The target is the head decoration protein of Desulfarculus sp.

Target sequence: MSFDLTETKSIFFNPDELATAVVLWPGTPQERTINAIWREAAHTASLGQAQVDAGKPAILCHPSDLEGVKAGQGSTPLTIPANPRLLVPGGNYTVARNQPDGSGFRLLYLHEARP

Starting binder sequence: QRLTLEGRKARTVESKGRPYSVFRAVRVLERSPDFGEVRRATALVEPSGPGVVNAMLIVQYRDEAGRLQVDVFIVDARIRDAPDPDTAILSVEQ

Computed backbone of the complex, before any changes:
């Protein structure tokens, strides 16, 4: 891959394009808003990551936005405001899995969290 | 799996002295059934000479089951010559 990942963030992870606001660690001193791309749960199995949970919604993220983000024990909480233009329903989540997408980005699968 | 899109240049972005072009899809020219409804697609196209150039394409679409998906592809883009230099053909194959 020859693309400069710095420019991909400003172009693709842009709220005027495909990305929606995602608030990491909402209501804490670590709270930070990133722009990520929403994906509904999918049935397509990935051959590269066995037991990928295709039944979970996900967000596609630029890796530069994910410092400190954890899956599993101590998983990062996040809130996604609804965004009707991008068909994002909104909700409260925790990070279930952080998986490479094959193009240099990260796919974060999400568990729905209680408010 | 096949998706062919006509894209129109939206802007140029300079990165480290290299002028990348950003194209947005304006028309679906061909799609296999696994691409149900293509909703949005944006391509970042490498600085080019004439003809075919490398592009990163992100496509938001509905799959056959109607579920909203987003996929990233590395594709070749064909930039049209005059009279419409702001058009690219973006093809995903395999």
């Amino acid at each position: 891959m020859s693309f400069d990942l710095t420019e991909t963030k400003s172009i693709f992870f842009n709220p005027d394009e495909l990305a929606t606001a995602v608030v990491l660690w909402p209501g804490t001193p670590q709270e930070r808003t990133i722009n990520a791309i929403w994906r509904e749960a999918a049935h397509t199995a990935s051959l590269g990551q066995a037991q990928v949970d295709a039944g979970k919604p996900a967000i596609l993220c630029h890796p530069s936005d994910l410092e400190g983000v954890k899956a599993g024990q101590g998983s990062t909480p996040l809130t996604i405001p609804a965004n009707p233009r991008l068909l994002v329903p909104g909700g409260n989540y925790t990070v279930a899995r952080n998986q490479p997408d094959g193009s240099g980005f990260r796919l974060l699968y999400l568990h729905e969290a209680r408010p | 799996q096949r998706l062919t899109l006509e894209g129109r240049k939206a802007r140029t972005v300079e990165s480290k002295g290299r002028p990348y072009s950003v194209f947005r899809a304006v028309r679906v020219l061909e799609r296999s059934p696994d691409f149900g409804e293509v909703r949005r697609a944006t391509a970042l196209v490498e600085p080019s000479g004439p003809g075919v150039v490398n592009a990163m394409l992100i496509v938001q679409y509905r799959d056959e089951a109607g579920r909203l998906q987003v996929d990233v592809f590395i594709v070749d883009a064909r930039i049209r010559d005059a009279p419409d230099p702001d058009t690219a053909i973006l093809s995903v194959e395999q």

All structures and binding effects described here are computed rather than measured.

## Step 1: Val13, Ala55 and Gln69

The binder receives methionine in place of Val13, isoleucine in place of Ala55 and tryptophan in place of Gln69. On the target, the old residues respectively meet Ile11, graze Phe3 and rest against Ala42. Together the edits lower predicted affinity, so the starting sequence remains the working design. The tryptophan adds contact with target Arg39, but binder Glu46 loses its hydrogen bond to target Ser2. No single edit can be blamed.

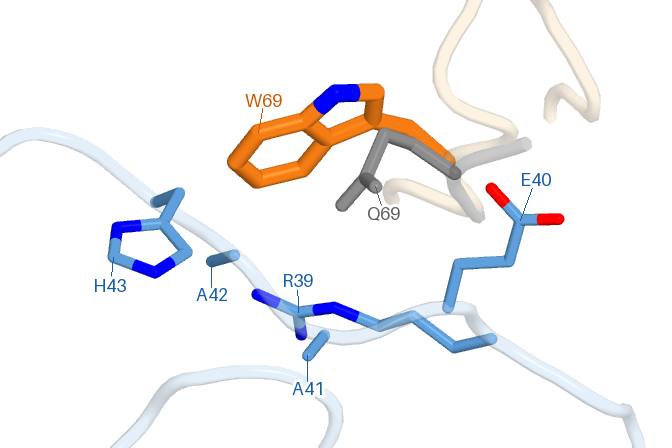
Tryptophan (orange) in place of Gln69 (gray), with target residues Arg39 to His43 (blue). Dashes in these pictures mark polar contacts in a single prediction; some don't hold up in repeat predictions, and the text doesn't count them.

## Step 2: Ala65

Arginine in place of Ala65 alters a binder loop residue with no lasting target contact. Carrying it, the modelled complex appears about as stable as before, and the edit is dropped. The arginine reaches target His43, a peripheral contact that seems worth little.

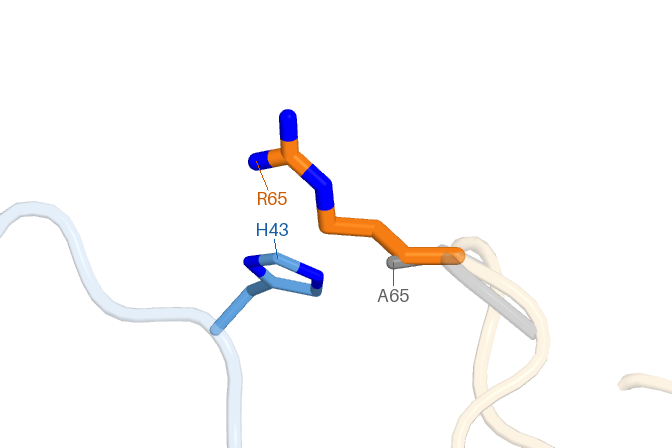
Arginine in place of Ala65, with target His43.

## Step 3: Tyr20

The binder's second strand takes arginine in place of Tyr20, which only brushes target Asp4. The predicted interface is likely on a par with that of the working design, which stands. The arginine forms a salt bridge with target Glu7, meets Phe3 and hydrogen-bonds to the Ser2 backbone. Losses elsewhere may offset this, including the bridge from binder Lys16 to target Asp4.

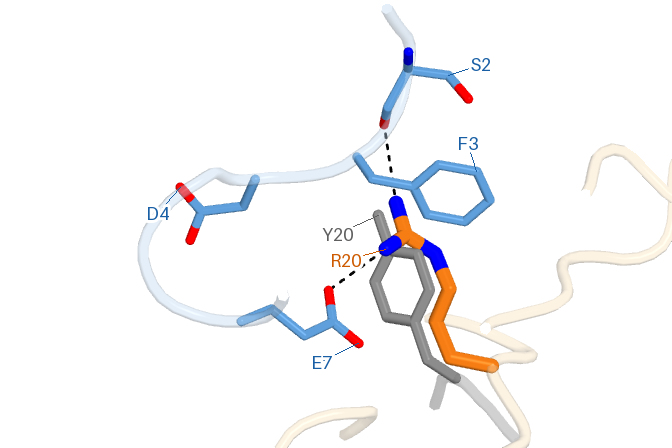
Arginine in place of Tyr20, with target Ser2, Phe3, Asp4 and Glu7.

## Step 4: Val70

The edit is lysine in place of Val70, a fifth-strand binder residue lying against target Ile37. If the binder acquires it, the complex is expected to be far less stable, so valine stays. No reliable binding arrangement emerges, leaving the new contacts unknown. Burying a charge against a hydrophobic surface is the probable cost.

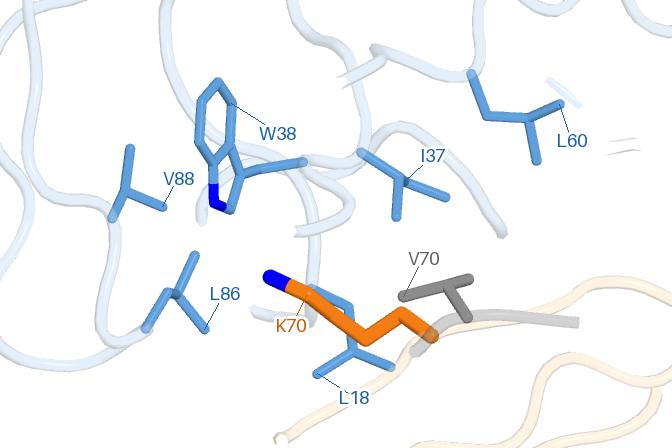
Lysine in place of Val70, with target Leu18, Ile37 and Leu60.

## Step 5: Arg24, Ala55 and Arg67

The binder takes tyrosine in place of Arg24, aspartate in place of Ala55 and glutamine in place of Arg67. The first arginine pairs with target Glu17, the alanine grazes Phe3, and the second arginine hydrogen-bonds to His43. Versus the working design, this variant is predicted to bind more weakly and is discarded. The Glu17 salt bridge becomes a hydrogen bond, and the glutamine touches His43 without bonding. Weaker polar pairing may contribute, as may the aspartate's added charge.

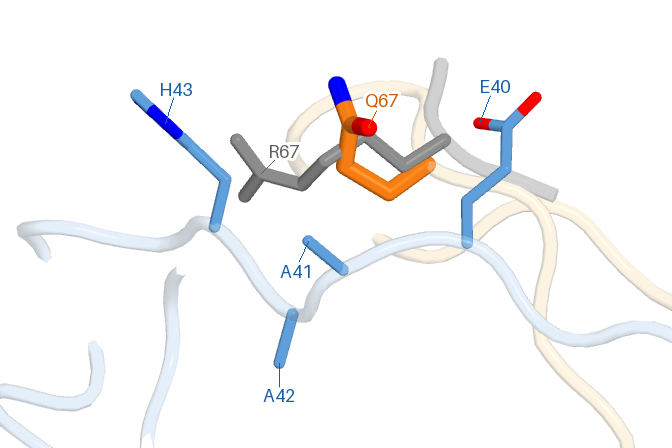
Glutamine in place of Arg67, with target Glu40 to His43.

## Step 6: Arg11, Glu46 and Ala55

This step gives the binder proline in place of Arg11, leucine in place of Glu46 and isoleucine in place of Ala55. The arginine pairs with target Glu17, the glutamate bonds to Ser2 and meets Phe3, and the alanine skims Phe3. The edits leave predicted affinity essentially unchanged and are not kept. Both polar links vanish while the leucine retains Phe3, suggesting that neither link is essential.

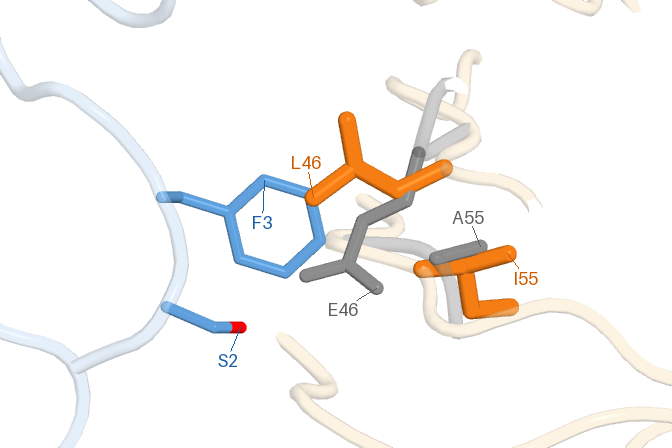
Leucine in place of Glu46 and isoleucine in place of Ala55, with target Ser2 and Phe3.

## Step 7: Ala55

Tryptophan in place of Ala55 enlarges a fourth-strand binder residue that scarcely reaches target Phe3. With it, the modelled complex appears less stable, and alanine is retained. The large ring still only grazes Phe3, while binder Ile74 loses that contact. Its bulk may disturb neighbours without adding useful packing.

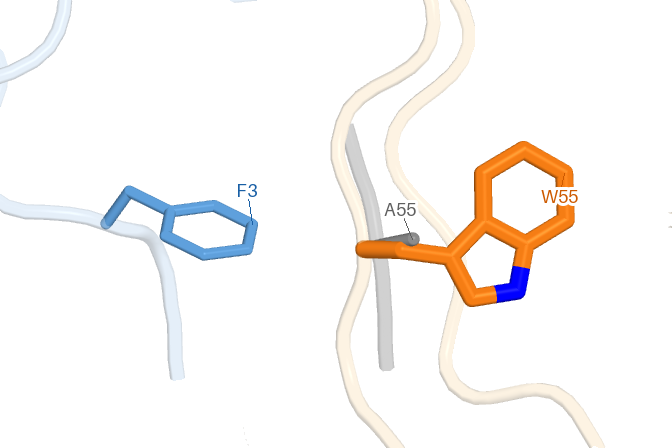
Tryptophan in place of Ala55, with target Phe3.

## Step 8: Thr42, Ile58 and Asp71

The binder receives isoleucine in place of Thr42, valine in place of Ile58 and proline in place of Asp71. The threonine meets target Phe12 and bonds to Glu17, the old isoleucine touches Phe12, Leu18 and Ile37, and the aspartate has no steady partner. The computed interface is likely equivalent, so the working design stands. Position 42 trades its hydrogen bond for target Leu18, position 58 loses Ile37, and the proline stays off the interface. Gains and losses may cancel.

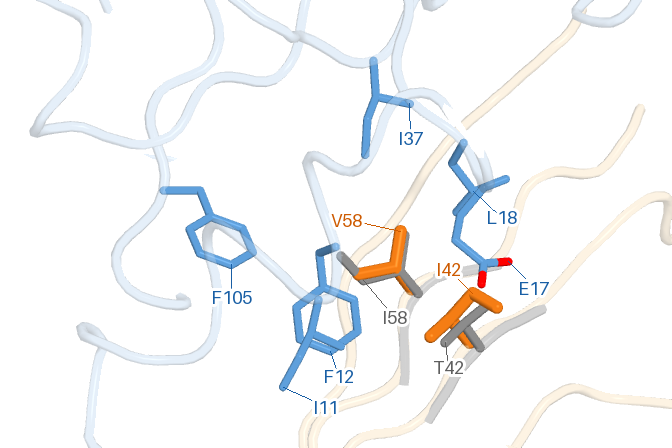
Valine in place of Ile58 and isoleucine in place of Thr42, with target Phe12, Leu18 and Ile37.

## Step 9: Glu64

Arginine in place of Glu64 reverses a charge in a binder loop, at a position without persistent target contact. Given this edit, the complex is expected to remain about as stable, and glutamate stays. The arginine finds no partner either, which probably explains the indifference.

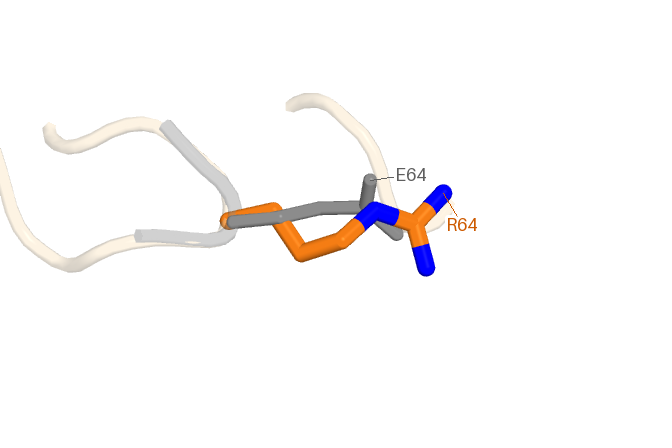
Arginine in place of Glu64, with no target residue close enough to draw.

## Step 10: Arg39, Leu44 and Ile58

The binder edits are glutamate in place of Arg39, glutamine in place of Leu44 and threonine in place of Ile58. On the target, the arginine touches Leu87, the leucine covers Phe3, Ile11 and Phe12, and the isoleucine meets Phe12, Leu18 and Ile37. Against the working design, this variant is predicted to be much the weaker binder and is rejected. The new residues keep these partners except Ile37. The likely penalty is that polar groups give up water to face hydrocarbon that cannot hydrogen-bond with them.

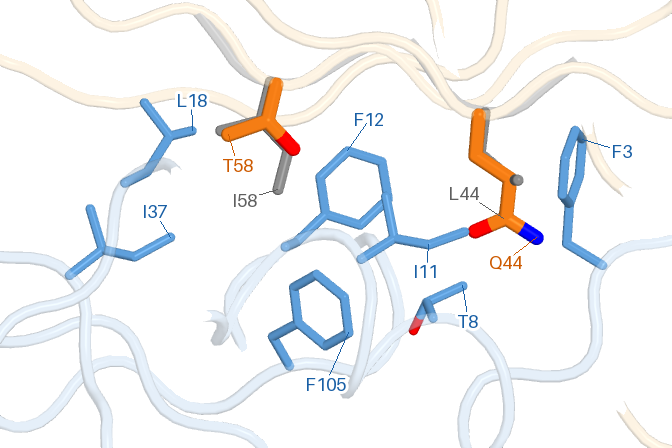
Glutamine in place of Leu44 and threonine in place of Ile58, with target Phe3, Ile11, Phe12 and Leu18.

## Step 11: Leu44, Arg62 and Val72

The binder takes lysine in place of Leu44, glutamate in place of Arg62 and histidine in place of Val72. The leucine covers target Phe3, Ile11 and Phe12, the arginine brushes Leu87, and the valine meets Ser103 and Phe105. These edits sharply lower predicted affinity and are dropped. The histidine bonds to target Asp101 and Ser103, the glutamate has no steady contact, and the lysine inherits the leucine's hydrophobic neighbours. That mismatch echoes step 10, although neither step isolates it.

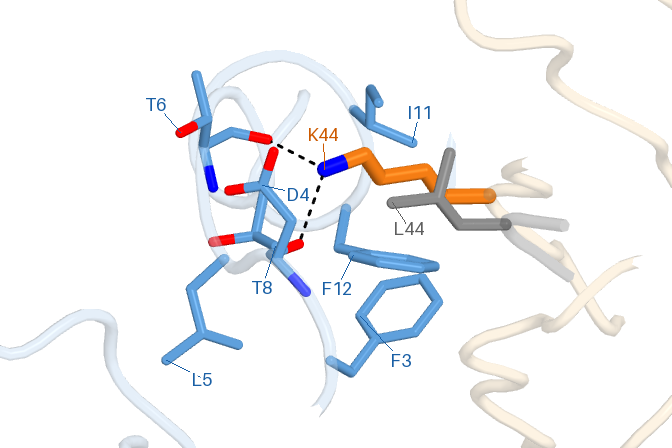
Lysine in place of Leu44, with target Phe3, Ile11 and Phe12.

## Step 12: Ser15

The binder's first strand receives arginine in place of Ser15, which lies against target Glu7. The modelled complex appears about as stable as before, so serine stays. A salt bridge to Glu7 forms, but competition from water may leave it little net value.

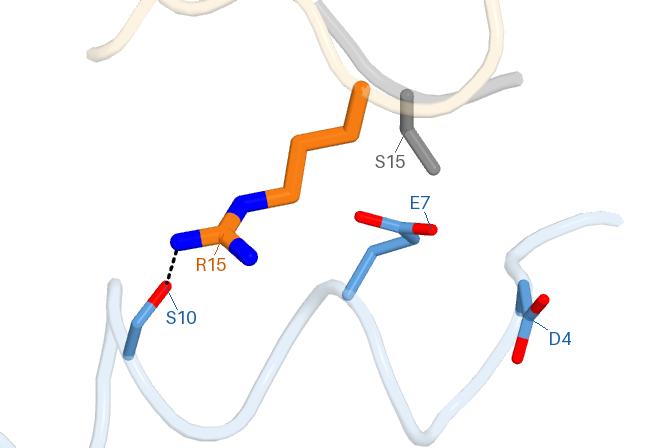
Arginine in place of Ser15, with target Asp4, Glu7 and Ser10.

## Step 13: Ala10, Thr42 and Ile58

The binder combines leucine in place of Ala10, isoleucine in place of Thr42 and valine in place of Ile58. The alanine has no steady partner, while the other two share target Phe12 and between them reach Glu17, Leu18 and Ile37. The predicted interface is likely better, and this variant becomes the working design.

The new isoleucine meets target Phe12 and Glu17, the valine keeps Phe12 and Leu18, and binder Val70 gains target Arg39 and Leu60, perhaps reflecting a closer fit. Since the leucine only grazes Glu17, contacts do not clearly explain the contrast with step 8. The leucine may help here, or the proline may have masked a gain there.

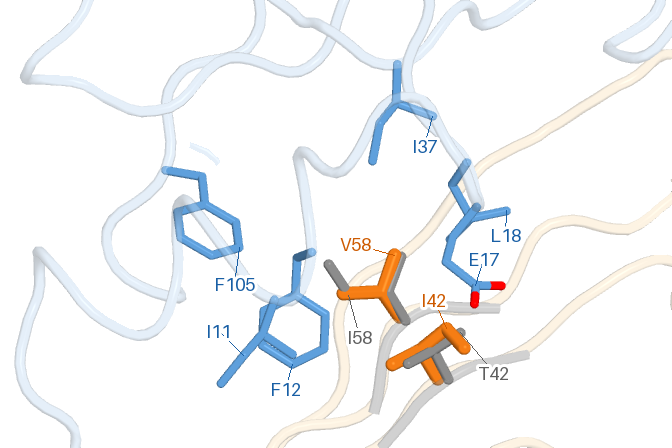
Valine in place of Ile58 and isoleucine in place of Thr42, with target Phe12, Glu17 and Leu18.

## Step 14: Val22

The edit is tyrosine in place of Val22, a second-strand binder residue resting on target Ile11. Should the binder acquire it, the complex is expected to be less stable, so valine remains. The tyrosine keeps Ile11 and bonds to target Glu17, but binder Glu46 loses target Ser2 and Phe3. The larger ring may displace the target's N-terminal segment.

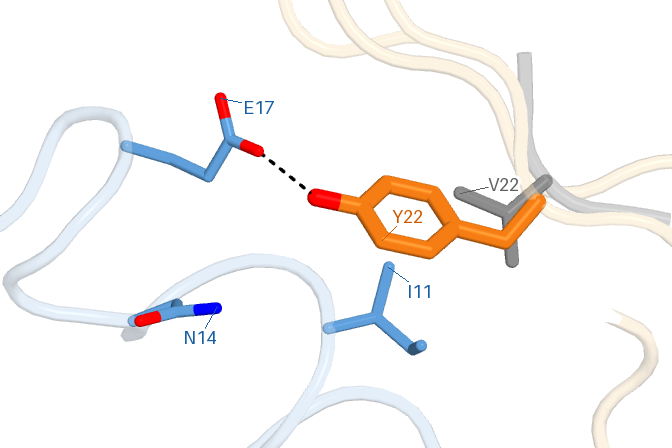
Tyrosine in place of Val22, with target Ile11, Asn14 and Glu17.

## Step 15: Arg11, Met56 and Gln69

The binder receives tyrosine in place of Arg11, arginine in place of Met56 and tyrosine in place of Gln69. In the working design, the old arginine skims target Ile11, the methionine touches Met1, Phe3, Phe12 and Phe105, and the glutamine meets Arg39 and bonds to the Glu40 backbone. By comparison, the variant is predicted to bind far more weakly and is discarded. Position 56 loses target Met1 and Phe3 while bonding to the Ser103 backbone, and position 69 exchanges its partners for Ala42. A charge among aromatic rings is a plausible, unisolated cause.

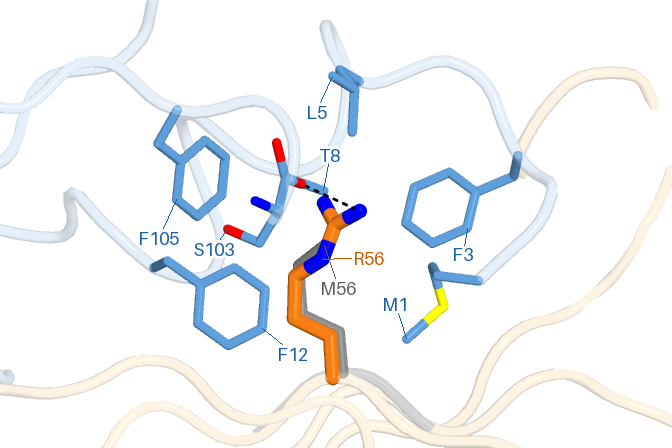
Arginine in place of Met56, with target Phe3, Phe12, Ser103 and Phe105.

## Step 16: Ser15, Arg67 and Ile74

The binder takes lysine in place of Ser15, valine in place of Arg67 and phenylalanine in place of Ile74. The serine now brushes target Asp4 and Glu7, the arginine meets Ala42 and His43, and the isoleucine grazes Met1. The edits leave predicted affinity about level and are not adopted. The lysine bridges both target acids, the valine meets Glu40 and Ala42, and the phenylalanine reaches Phe3 and Ser103. Binder Gln69 loses its bond to the target backbone, possibly offsetting these gains.

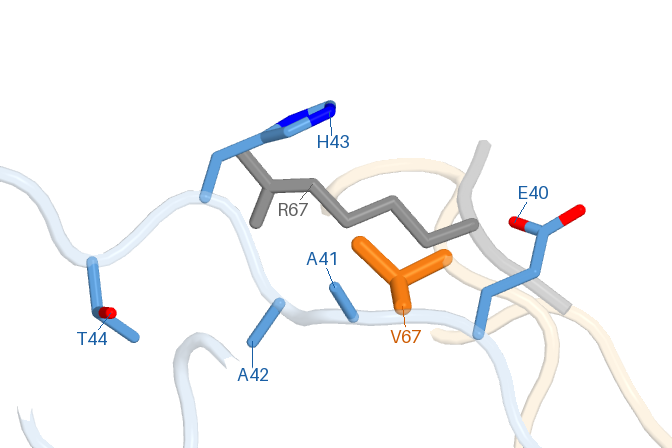
Valine in place of Arg67, with target Glu40 to Thr44.

## Step 17: Leu44, Glu46 and Gln69

The binder edits are aspartate in place of Leu44, glutamine in place of Glu46 and isoleucine in place of Gln69. The leucine covers target Phe3, Ile11 and Phe12, while the others bond to Ser2 and the Glu40 backbone respectively. Carrying these edits, the modelled complex appears less stable, and the working design stands. Both hydrogen bonds disappear and a carboxylate faces the hydrophobic patch, again suggesting that polarity suits position 44 poorly.

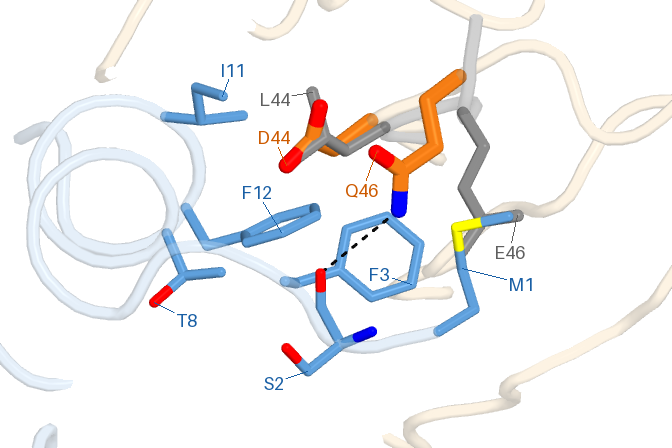
Aspartate in place of Leu44 and glutamine in place of Glu46, with target Ser2, Phe3, Ile11 and Phe12.

## Step 18: Tyr20

The binder receives arginine in place of Tyr20, which now rests against target Phe3. The predicted interface is likely better than that of the working design, and the edit is kept. The arginine retains Phe3 and forms a salt bridge with target Glu7, while binder Arg40 gains a bond to the backbone of target Arg85. The same edit is neutral in step 3, so its benefit apparently depends on the edits from step 13.

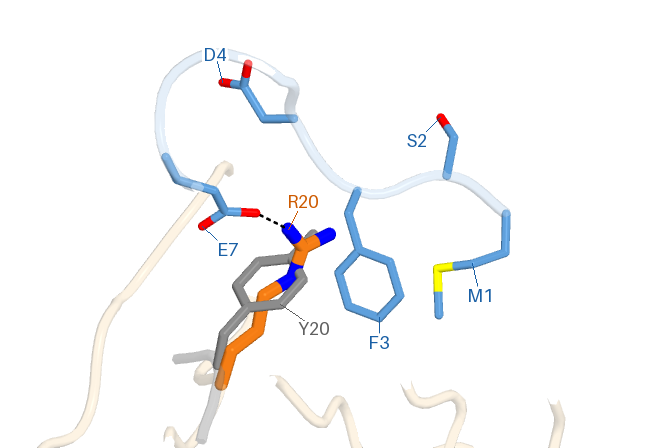
Arginine in place of Tyr20, with target Met1 to Asp4 and Glu7.

## What the predictions favor

The best design, predicted to bind better than the start, carries leucine in place of Ala10, arginine in place of Tyr20, isoleucine in place of Thr42 and valine in place of Ile58.

Final binder sequence: QRLTLEGRKLRTVESKGRPRSVFRAVRVLERSPDFGEVRRAIALVEPSGPGVVNAMLVVQYRDEAGRLQVDVFIVDARIRDAPDPDTAILSVEQ

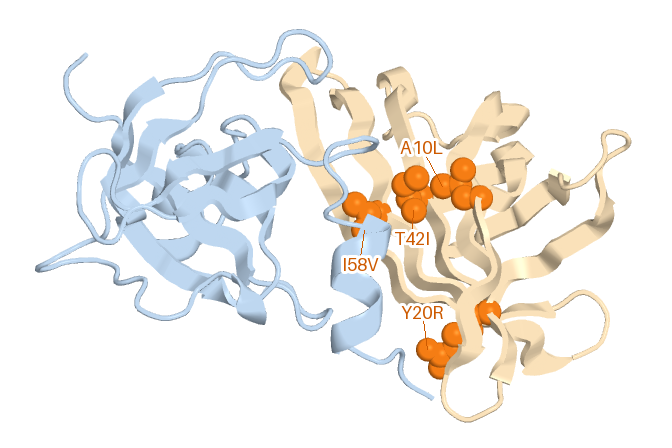
The final complex, with the target pale blue, the binder pale orange and the changed side chains as orange spheres.

The predictions favor a hydrophobic sheet face, with binder Ile42, Leu44, Met56 and Val58 covering target Phe3, Ile11, Phe12, Leu18 and Phe105, and binder Val70 against target Ile37 and Leu60. At the rim, binder Arg20 and Arg24 pair with target Glu7 and Glu17, and binder Leu68 bonds backbone to backbone with target Glu40.

Single edits argue against lysine at binder position 70 and large aromatic rings at 22 and 55. Combined edits argue, less directly, against polar or charged residues at 44, 56 and 58. Extra peripheral contacts usually leave predicted binding unchanged, so the predictions favor preserving the nonpolar centre and judging each rim charge in the context of its neighbours.